# Nanobody swaps against copper resistance protein C

Target, copper resistance protein C from Acinetobacter: MTKSNKVFSRLKSVVLGAVIFASANSVFAHIQLESATPAINASVTTAPSNITLNFADEVMLMGVKVVDSQKNSIPVGYTMDHATKKSFDIPVSGLTQGKYMVGWSAMGKDGHSMKGTYIFTIESK

Starting nanobody, numbered sequentially along its chain: QVQLQESGGGLVQAGGSLRLSCAASEHTSSFGALGWFRQAPGKEREFVAAIRSSGGTTYYADSVKGRFTISRDNAKRTQYLQMSSLKPEDTAVYYCAADRDFNLVFLEDFWKYWGQGTQVTVSS

A model of the two together, with the target as the first chain:
């Protein structure tokens, strides 16, 4: 409890200039990749046949791309869908042992957009 | 084995123009995306412009829209960045880039091929 009070005290000093900005962002748009499978930053031992993206709120998923550690693009079974959903199941194939980066771009119901990336690793058994 | 080489960088006065060229070891038709990024000292590399190799659809960062034009020569292995109305904040090392597909072009992590960079310095 006491440490959080000190953080809030410092935030009060900065917040005079930033409160309006942070409040506006919180009210209008909340595009957050909440979870994925394979999990964000996870290591797994079995190559998945799908990637799942789960968002905090409904979004239109504008694009998704998967690359290996040498930046080679991995084919994914996703074509832009104008429907808004919280969860997207994206077929992938040809994943082998290695580190992968997933990139995504999404638009919320209010028209604001966000982009993000994360990694997962497929380890040998 | 894809190689990219920038040229045309240099020192220019504010309000001036400069044209960057990027020569590739393959024809532009072998790529889905051609593009430019830039990096000022102490800053992250940022997207500048991209062009779809086929069809010529273009995208620009808001900071350069209306001032910069990306293009390529369909008959050659070259892409260009025409820069006009240059400002001191455009000072950076400019990198050409290419990728086999045209997807998520605003994200530097999703471009496979990169040049070595060319310095552009805009004096006030």
């Amino acid at each position: 409890m006491t440490k959080s009070n000190k953080v809030f005290s410092r935030l009060k000093s900065v917040v005079l200039g930033a409160v309006i900005f942070a409040s506006a962002n919180s009210v209008f748009a909340h595009i957050q990749l909440e979870s994925a499978t394979p999990a964000i930053n996870a290591s797994v031992t079995t190559a998945p046949s799908n990637i799942t993206l789960n968002f905090a709120d409904e979004v239109m998923l504008m694009g998704v791309k998967v690359v290996d550690s040498q930046k080679n693009s991995i084919p994914v079974g996703y074509t832009m869908d104008h429907a808004t959903k919280k969860s997207f199941d994206i077929p992938v194939s040809g994943l082998t042992q290695g580190k992968y980066m997933v990139g995504w771009s999404a638009m919320g119901k209010d028209g604001h957009s966000m982009k993000g990336t994360y990694i997962f690793t497929i380890e040998s058994k | 084995q894809v190689q990219l080489q920038e040229s045309g960088g240099g020192l220019v006065q504010a309000g001036g123009s400069l044209r960057l060229s990027c020569a590739a070891s393959e024809h532009t038709s072998s790529f889905g995306a051609l593009g430019w990024f830039r990096q000022a000292p102490g800053k992250e590399r940022e997207f500048v412009a991209a062009i779809r190799s086929s069809g010529g659809t273009t995208y620009y960062a808001d900071s350069v829209k209306g001032r910069f034009t990306i293009s390529r020569d369909n008959a050659k292995r070259t892409q260009y960045l025409q820069m006009s109305s240059l400002k001191p904040e455009d000072t950076a090392v400019y990198y050409c880039a290419a990728d086999r597909d045209f997807n998520l072009v605003f994200l530097e992590d999703f471009w496979k091929y990169w040049g070595q960079g060319t310095q552009v310095t805009v004096s006030s």

Every structure and binding outcome here is a computed prediction, not a laboratory measurement.

## CDR3 around target Lys65

Step 1 is p.Asp99Pro/p.Asp101Tyr/p.Phe106Tyr/p.Phe110Tyr. In the binder's CDR3 loop, both aspartates form salt bridges with target Lys65, Phe106 rests on target Lys115, and Phe110 covers a target patch including Val67 and Met101. Where does this variant land relative to the running best, the starting design?

Prediction: Far below it, with no reliable binding pose. Losing both negative charges beside the lysine is a plausible cause, though no swap is tested alone.

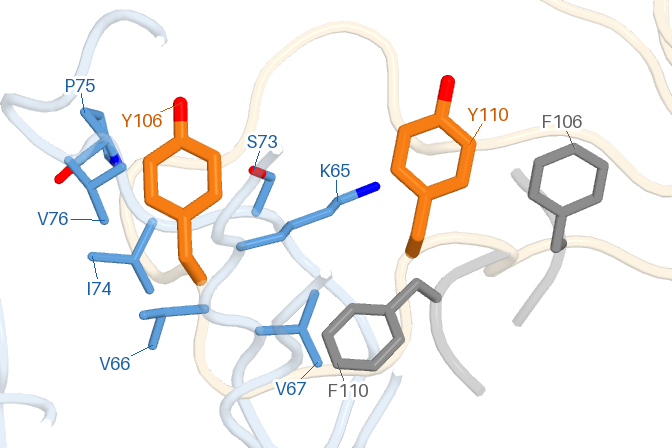
Swaps p.Phe110Tyr/p.Phe106Tyr laid onto the earlier pose, with old side chains gray, new ones orange, and target residues such as Lys65 and Val67 blue. Throughout, dashed lines are the polar contacts of just the one model drawn; only those that persist from model to model count as bonds in the text.

Step 2 is p.Asn103Asp/p.Phe110Lys/p.Lys112Ser. Binder Asn103 hydrogen-bonds to the backbone of target Val64, Phe110 covers its patch, and Lys112 meets target Gln70, Lys71 and Asn72. Does this variant lose affinity?

Prediction: Yes, much of the predicted affinity is lost, and the pose is uncertain. Lys110 would put a positive charge on a largely nonpolar surface beside target Lys65, which is probably costly.

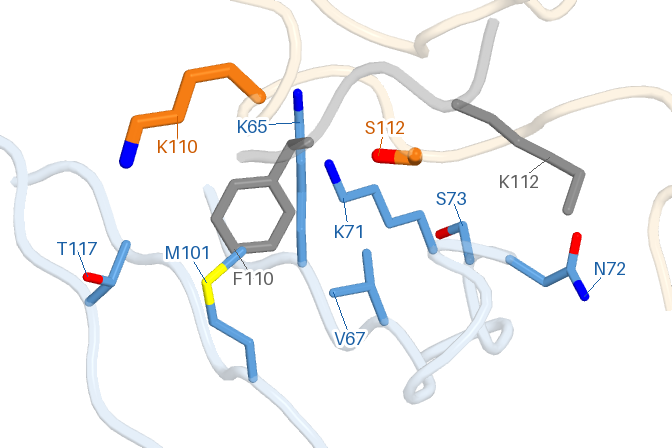
Swaps p.Phe110Lys/p.Lys112Ser with target Lys65, Val67, Lys71 and Met101.

Step 3 is p.Asp99Ser/p.Phe106Ser/p.Asp109Thr. Binder Asp99 pairs with target Lys65, Phe106 lies against target Lys115, and Asp109 contacts target Lys71 and Met101. Following these swaps, how does the binder compare with the running best?

Prediction: It is expected to bind far worse and cannot be placed with confidence. Serine can replace neither a salt bridge nor a ring's packing, and either loss may matter.

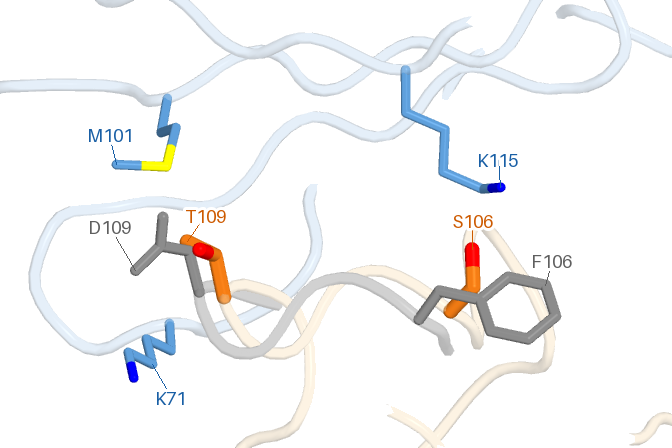
Swaps p.Asp109Thr/p.Phe106Ser with target Lys71, Met101 and Lys115.

Step 4 is p.Asp101Lys/p.Leu107Ile/p.Asp109Ser/p.Phe110Tyr. Binder Asp101 engages target Lys65 and Ser73, Leu107 touches target Lys115, and Asp109 and Phe110 share target Met101. Is it true that these swaps would leave binding unaffected?

Prediction: No, modelled binding drops sharply, with no dependable pose. Lys101 may repel target Lys65, and the hydroxyl of Tyr110 may suit the nonpolar patch poorly.

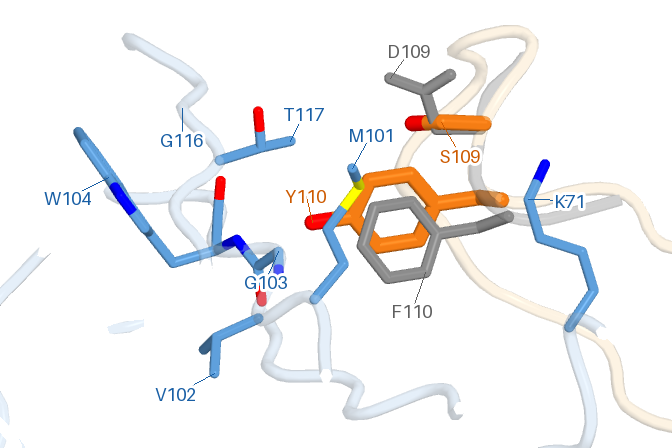
Swaps p.Phe110Tyr/p.Asp109Ser laid onto the earlier pose, with target Lys71, Met101 and Thr117.

Step 5 is p.Asp99Tyr/p.Phe106Tyr/p.Trp111Gln. Binder Asp99 and Phe106 meet target Lys65 and Lys115 respectively, while Trp111 only grazes target Lys71. Is this variant likely to gain or lose affinity?

Prediction: It is expected to lose a great deal, and no clear pose emerges. The missing salt bridge is again a suspect, though Trp111 might also support the loop's shape.

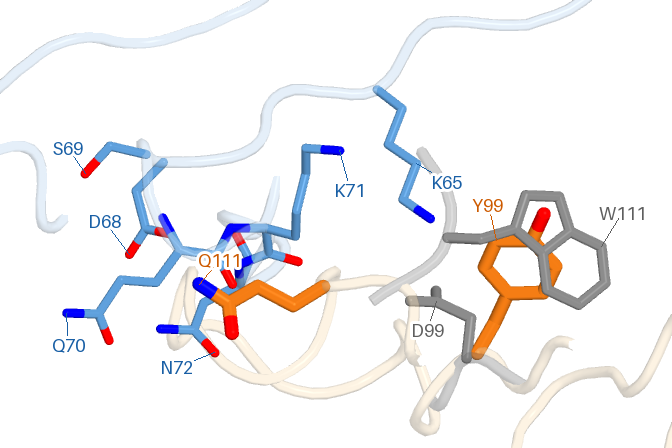
Swaps p.Asp99Tyr/p.Trp111Gln laid onto the earlier pose, with target Lys65, Gln70 and Lys71.

## CDR3 along the target's strands

Step 6 is p.Ser53Trp/p.Leu104Ile/p.Phe106Gly. Binder Ser53 has no lasting contact, Leu104 lies against target Gly63, Lys65, Gly103 and Trp104, and Phe106 rests on target Lys115. True or false: would this variant outperform the running best?

Prediction: True, it is computed to bind better and becomes the running best. The pose shifts, and the backbone of Gly106 hydrogen-bonds to target Ser105. Ile104 makes only light contact, and Trp53 makes no steady one. Binder Tyr59 now reaches target Met62 and binder Asp62 bonds to target Ser113, while Asp101 loses its salt bridge and Lys112 lets go of target Gln70 and Lys71. Glycine's small size and flexibility may allow this reseating, but its part is not isolated.

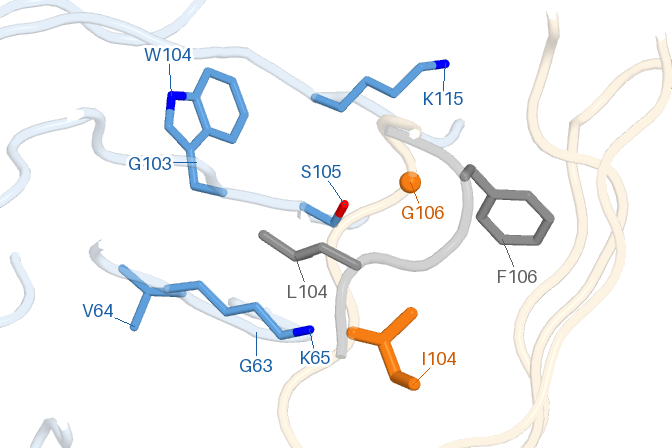
Swaps p.Leu104Ile/p.Phe106Gly with target Gly63, Trp104, Ser105 and Lys115.

Step 7 is p.Leu107Phe/p.Phe110Leu. Binder Leu107 now lies along target Lys115, Gly116 and Thr117, and Phe110 still covers the patch around target Val67 and Met101. Where does this variant land relative to the running best?

Prediction: Far below it. Phe107 moves to target Trp104, Leu110 loses target Val102 and Thr117, and the shifted pose breaks the contacts just gained by binder Tyr59 and Asp62. Both swaps are hydrophobic, so shape seems to matter here too.

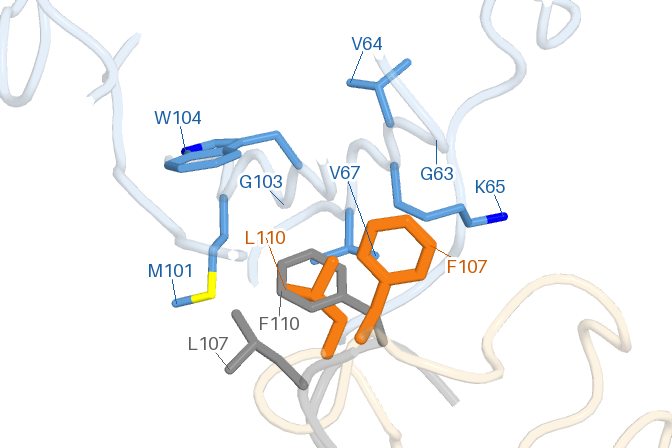
Swaps p.Phe110Leu/p.Leu107Phe with target Lys65, Val67, Met101 and Trp104.

Step 8 is p.Asn103Thr/p.Gly106Arg/p.Leu107Phe/p.Phe110Val. Binder Asn103 and Gly106 hydrogen-bond to target Val64 and Ser105 respectively, while Leu107 and Phe110 both lean on target Thr117 and nearby residues. Does this variant lose affinity?

Prediction: Yes, predicted affinity falls steeply and the pose is unresolved. Valine probably covers too little of the patch, and arginine may crowd the loop.

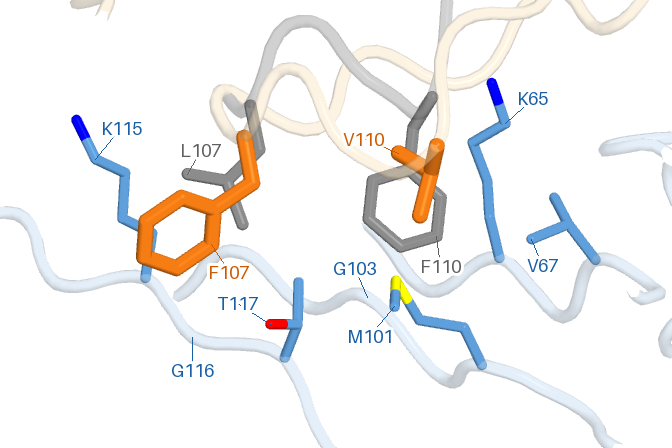
Swaps p.Phe110Val/p.Leu107Phe with target Val67, Met101, Lys115 and Thr117.

Step 9 is p.Ala33Val/p.Phe102Thr/p.Ile104Leu. Binder Ala33, in CDR1, has no stable contact, Phe102 brushes target Tyr78 and Thr79, and Ile104 skims target Met62, Gly63 and Ser105. Following these swaps, how does the binder compare with the running best?

Prediction: It is modelled to bind much worse, without a trustworthy pose. Such light contacts do not explain so large a loss.

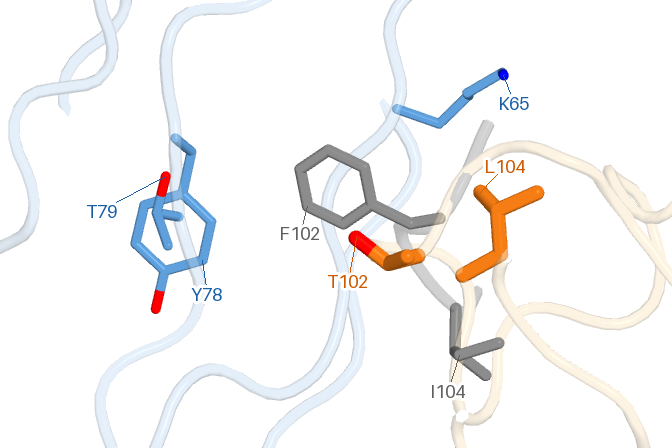
Swaps p.Ile104Leu/p.Phe102Thr with target Lys65, Tyr78 and Thr79.

## CDR2 and CDR3 around target Met62

Step 10 is p.Tyr59Met/p.Asp99Tyr. Binder Tyr59 sits against target Met62 and hydrogen-bonds to its backbone, and Asp99 still pairs with target Lys65. Is it true that binding would be unaffected?

Prediction: No, computed binding drops greatly, and no convincing pose remains. Methionine lacks tyrosine's ring and hydroxyl, and Tyr99 lacks a charge, so either swap could be responsible.

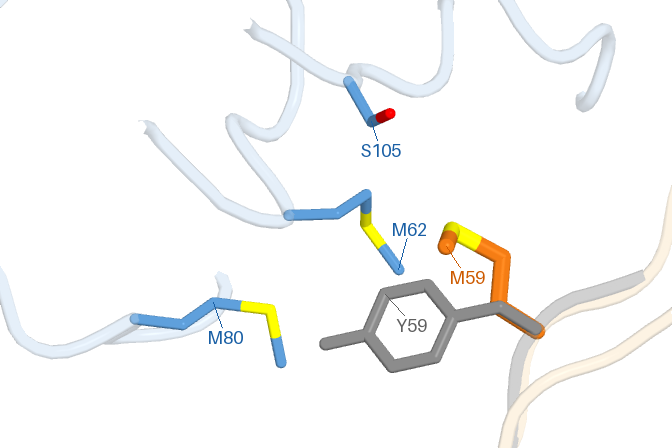
Swap p.Tyr59Met laid onto the earlier pose, with target Met62, Met80 and Ser105.

Step 11 is p.Arg52Tyr/p.Tyr59Asn/p.Asp101Val/p.Gly106Phe. Binder Arg52 grazes target Met80, Tyr59 holds target Met62, Asp101 rests against target Lys65, and Gly106 bonds to target Ser105. Is a gain or a loss of affinity more likely?

Prediction: A large loss is expected, with the binder's placement uncertain. Asn59 may be too short to cover the methionine, and restoring a ring at binder position 106 may oppose the shifted pose.

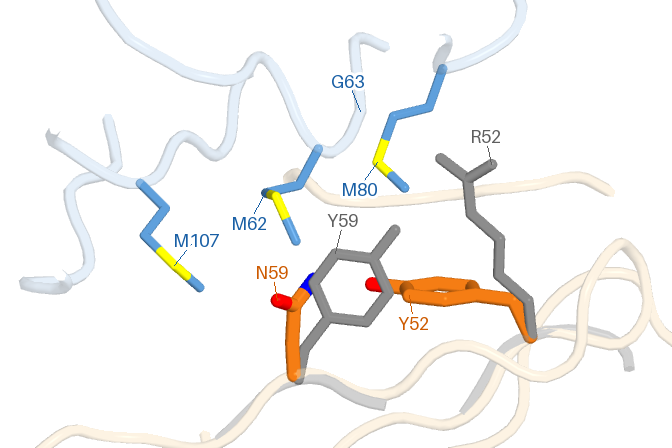
Swaps p.Tyr59Asn/p.Arg52Tyr laid onto the earlier pose, with target Met62, Met80 and Met107.

Step 12 is p.Tyr59Phe/p.Gly106Thr. Binder Tyr59 touches and hydrogen-bonds to target Met62, while Gly106 bonds to target Ser105 through its backbone. True or false: would this variant outperform the running best?

Prediction: True, predicted binding improves, and both swaps are carried forward. Phe59 gives up the hydrogen bond but contacts target Met80 as well as Met62. Thr106 keeps the backbone bond to target Ser105 and also bonds through its side chain. Aromatic rings pack well against methionine, and threonine's hydroxyl suits serine, so either swap may help.

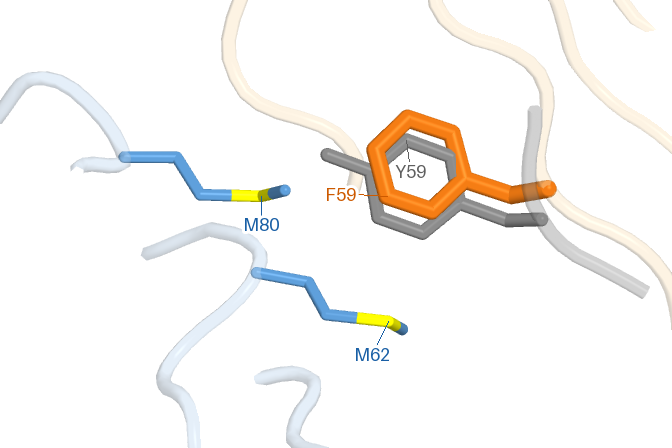
Swap p.Tyr59Phe with target Met62 and Met80.

Step 13 is p.Phe59Lys/p.Asn103Phe. Binder Phe59 lies against those methionines, and Asn103 fits along target Gly63, Val64 and Lys65, bonding to the valine's backbone. Where does this variant land relative to the running best?

Prediction: Far below it, with no settled pose. A charge probably suits the methionines poorly, and the Phe103 side chain cannot hydrogen-bond to the strand.

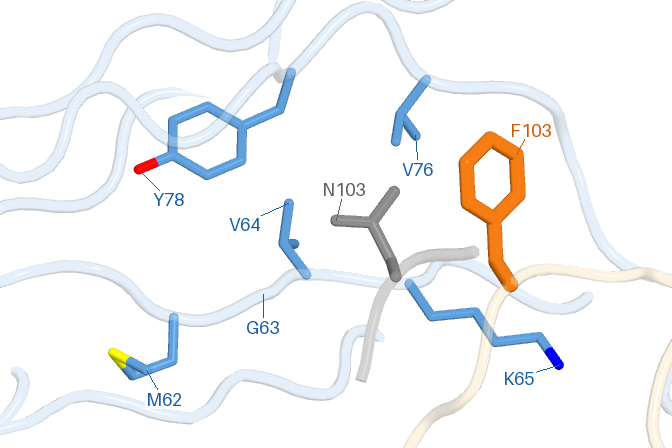
Swap p.Asn103Phe with target Gly63, Val64, Lys65 and Tyr78.

Step 14 is p.Gly55Asp/p.Phe59Tyr/p.Ile104Leu. Binder Gly55 has no persistent contact, Phe59 meets target Met62 and Met80, and Ile104 skims target Met62, Gly63 and Ser105. Does this variant lose affinity?

Prediction: Yes, modelled affinity is much lower. Neither Asp55 nor Tyr59 holds the target steadily, and Leu104 touches it only lightly. Binder Asp62, Asn103 and Leu107 lose contacts with target Ser113, Val64 and Thr117 respectively. As in step 9, leucine returns at position 104, suggesting that isoleucine's branching near the backbone supports the shifted pose, though Asp55 could also contribute.

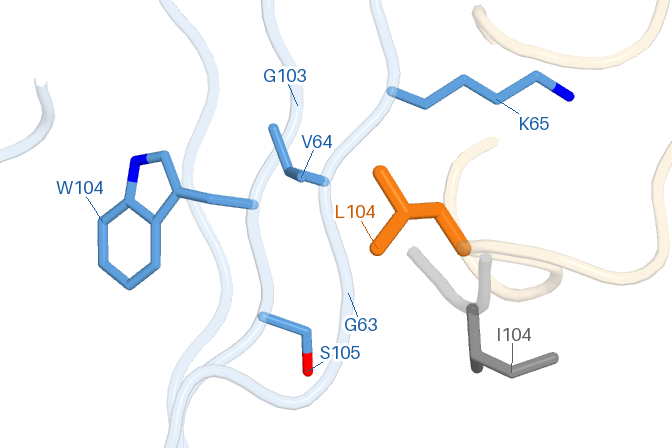
Swap p.Ile104Leu with target Gly63, Trp104 and Ser105.

Step 15 is p.Ala33Val/p.Phe59Tyr/p.Phe102Asn/p.Thr106Gly. Binder Ala33 has no stable contact, Phe59 meets target Met62 and Met80, Phe102 brushes target Tyr78 and Thr79, and Thr106 bonds to target Ser105. Following these swaps, how does the binder compare with the running best?

Prediction: It is predicted to bind better and becomes the running best. Tyr59 nestles among target Met62, Ser105, Ala106, Met107 and Ser113, hydrogen-bonding to the backbones of target Ala106 and Met114. The backbone of binder Gly106 bonds to target Ser105 and Lys115, while Val33 and Asn102 make only glancing contact.

Binder Thr57, Tyr60 and Asp62 gain contacts with target Met80, Ser113 and His112 respectively, while binder Asp101, Phe110 and Lys112 lose theirs with target Ser73, Thr117 and Asn72. The hydroxyl of Tyr59 probably helps anchor CDR2, but the same swap finds no steady contact in step 14, so its value seems to depend on the accompanying residues.

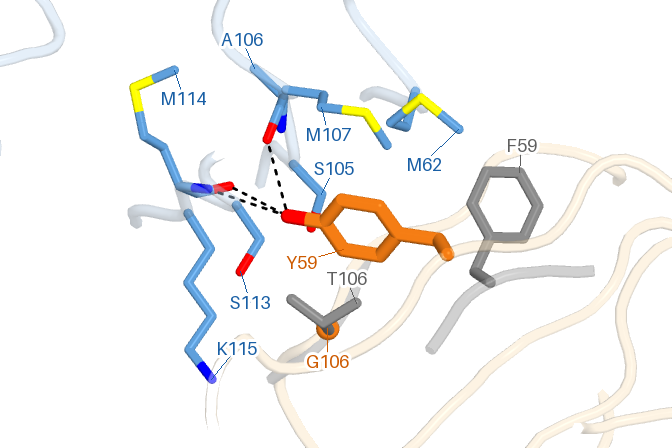
Swaps p.Phe59Tyr/p.Thr106Gly with target Met62, Ser105, Ala106, Met114 and Lys115.

## The whole interface

The overall best combines steps 6, 12 and 15 and is predicted to bind far better than the start. Its net change is p.Ala33Val/p.Ser53Trp/p.Phe102Asn/p.Leu104Ile/p.Phe106Gly.

Final nanobody: QVQLQESGGGLVQAGGSLRLSCAASEHTSSFGVLGWFRQAPGKEREFVAAIRWSGGTTYYADSVKGRFTISRDNAKRTQYLQMSSLKPEDTAVYYCAADRDNNIVGLEDFWKYWGQGTQVTVSS

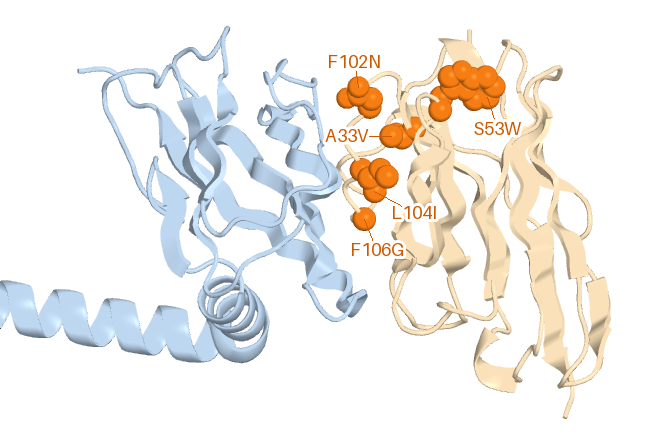
The final complex, with the target pale blue, the binder pale orange, and side chains that differ from the start as orange spheres.

The predictions favor a CDR3 that lies close along the target's strands. Binder Asp99 supplies a negative charge for target Lys65, Asn103 an amide for the backbone of target Val64, and Phe110 a nonpolar ring for target Val67 and Met101. Between these, they favor aliphatic Ile104, Val105 and Leu107, with glycine or threonine at position 106 bonding to target Ser105. Outside CDR3, they favor an aromatic ring at binder position 59 against target Met62, supported by framework Tyr60 and Asp62 bonding to target Ser113.

They disfavor variants that replace binder Asp99, Asp101, Asn103, Leu107 or Phe110, remove the ring at 59, or, once the pose has shifted, put leucine at 104 or a bulky side chain at 106. Every step combines swaps, so these preferences are inferred from recurring patterns and contacts.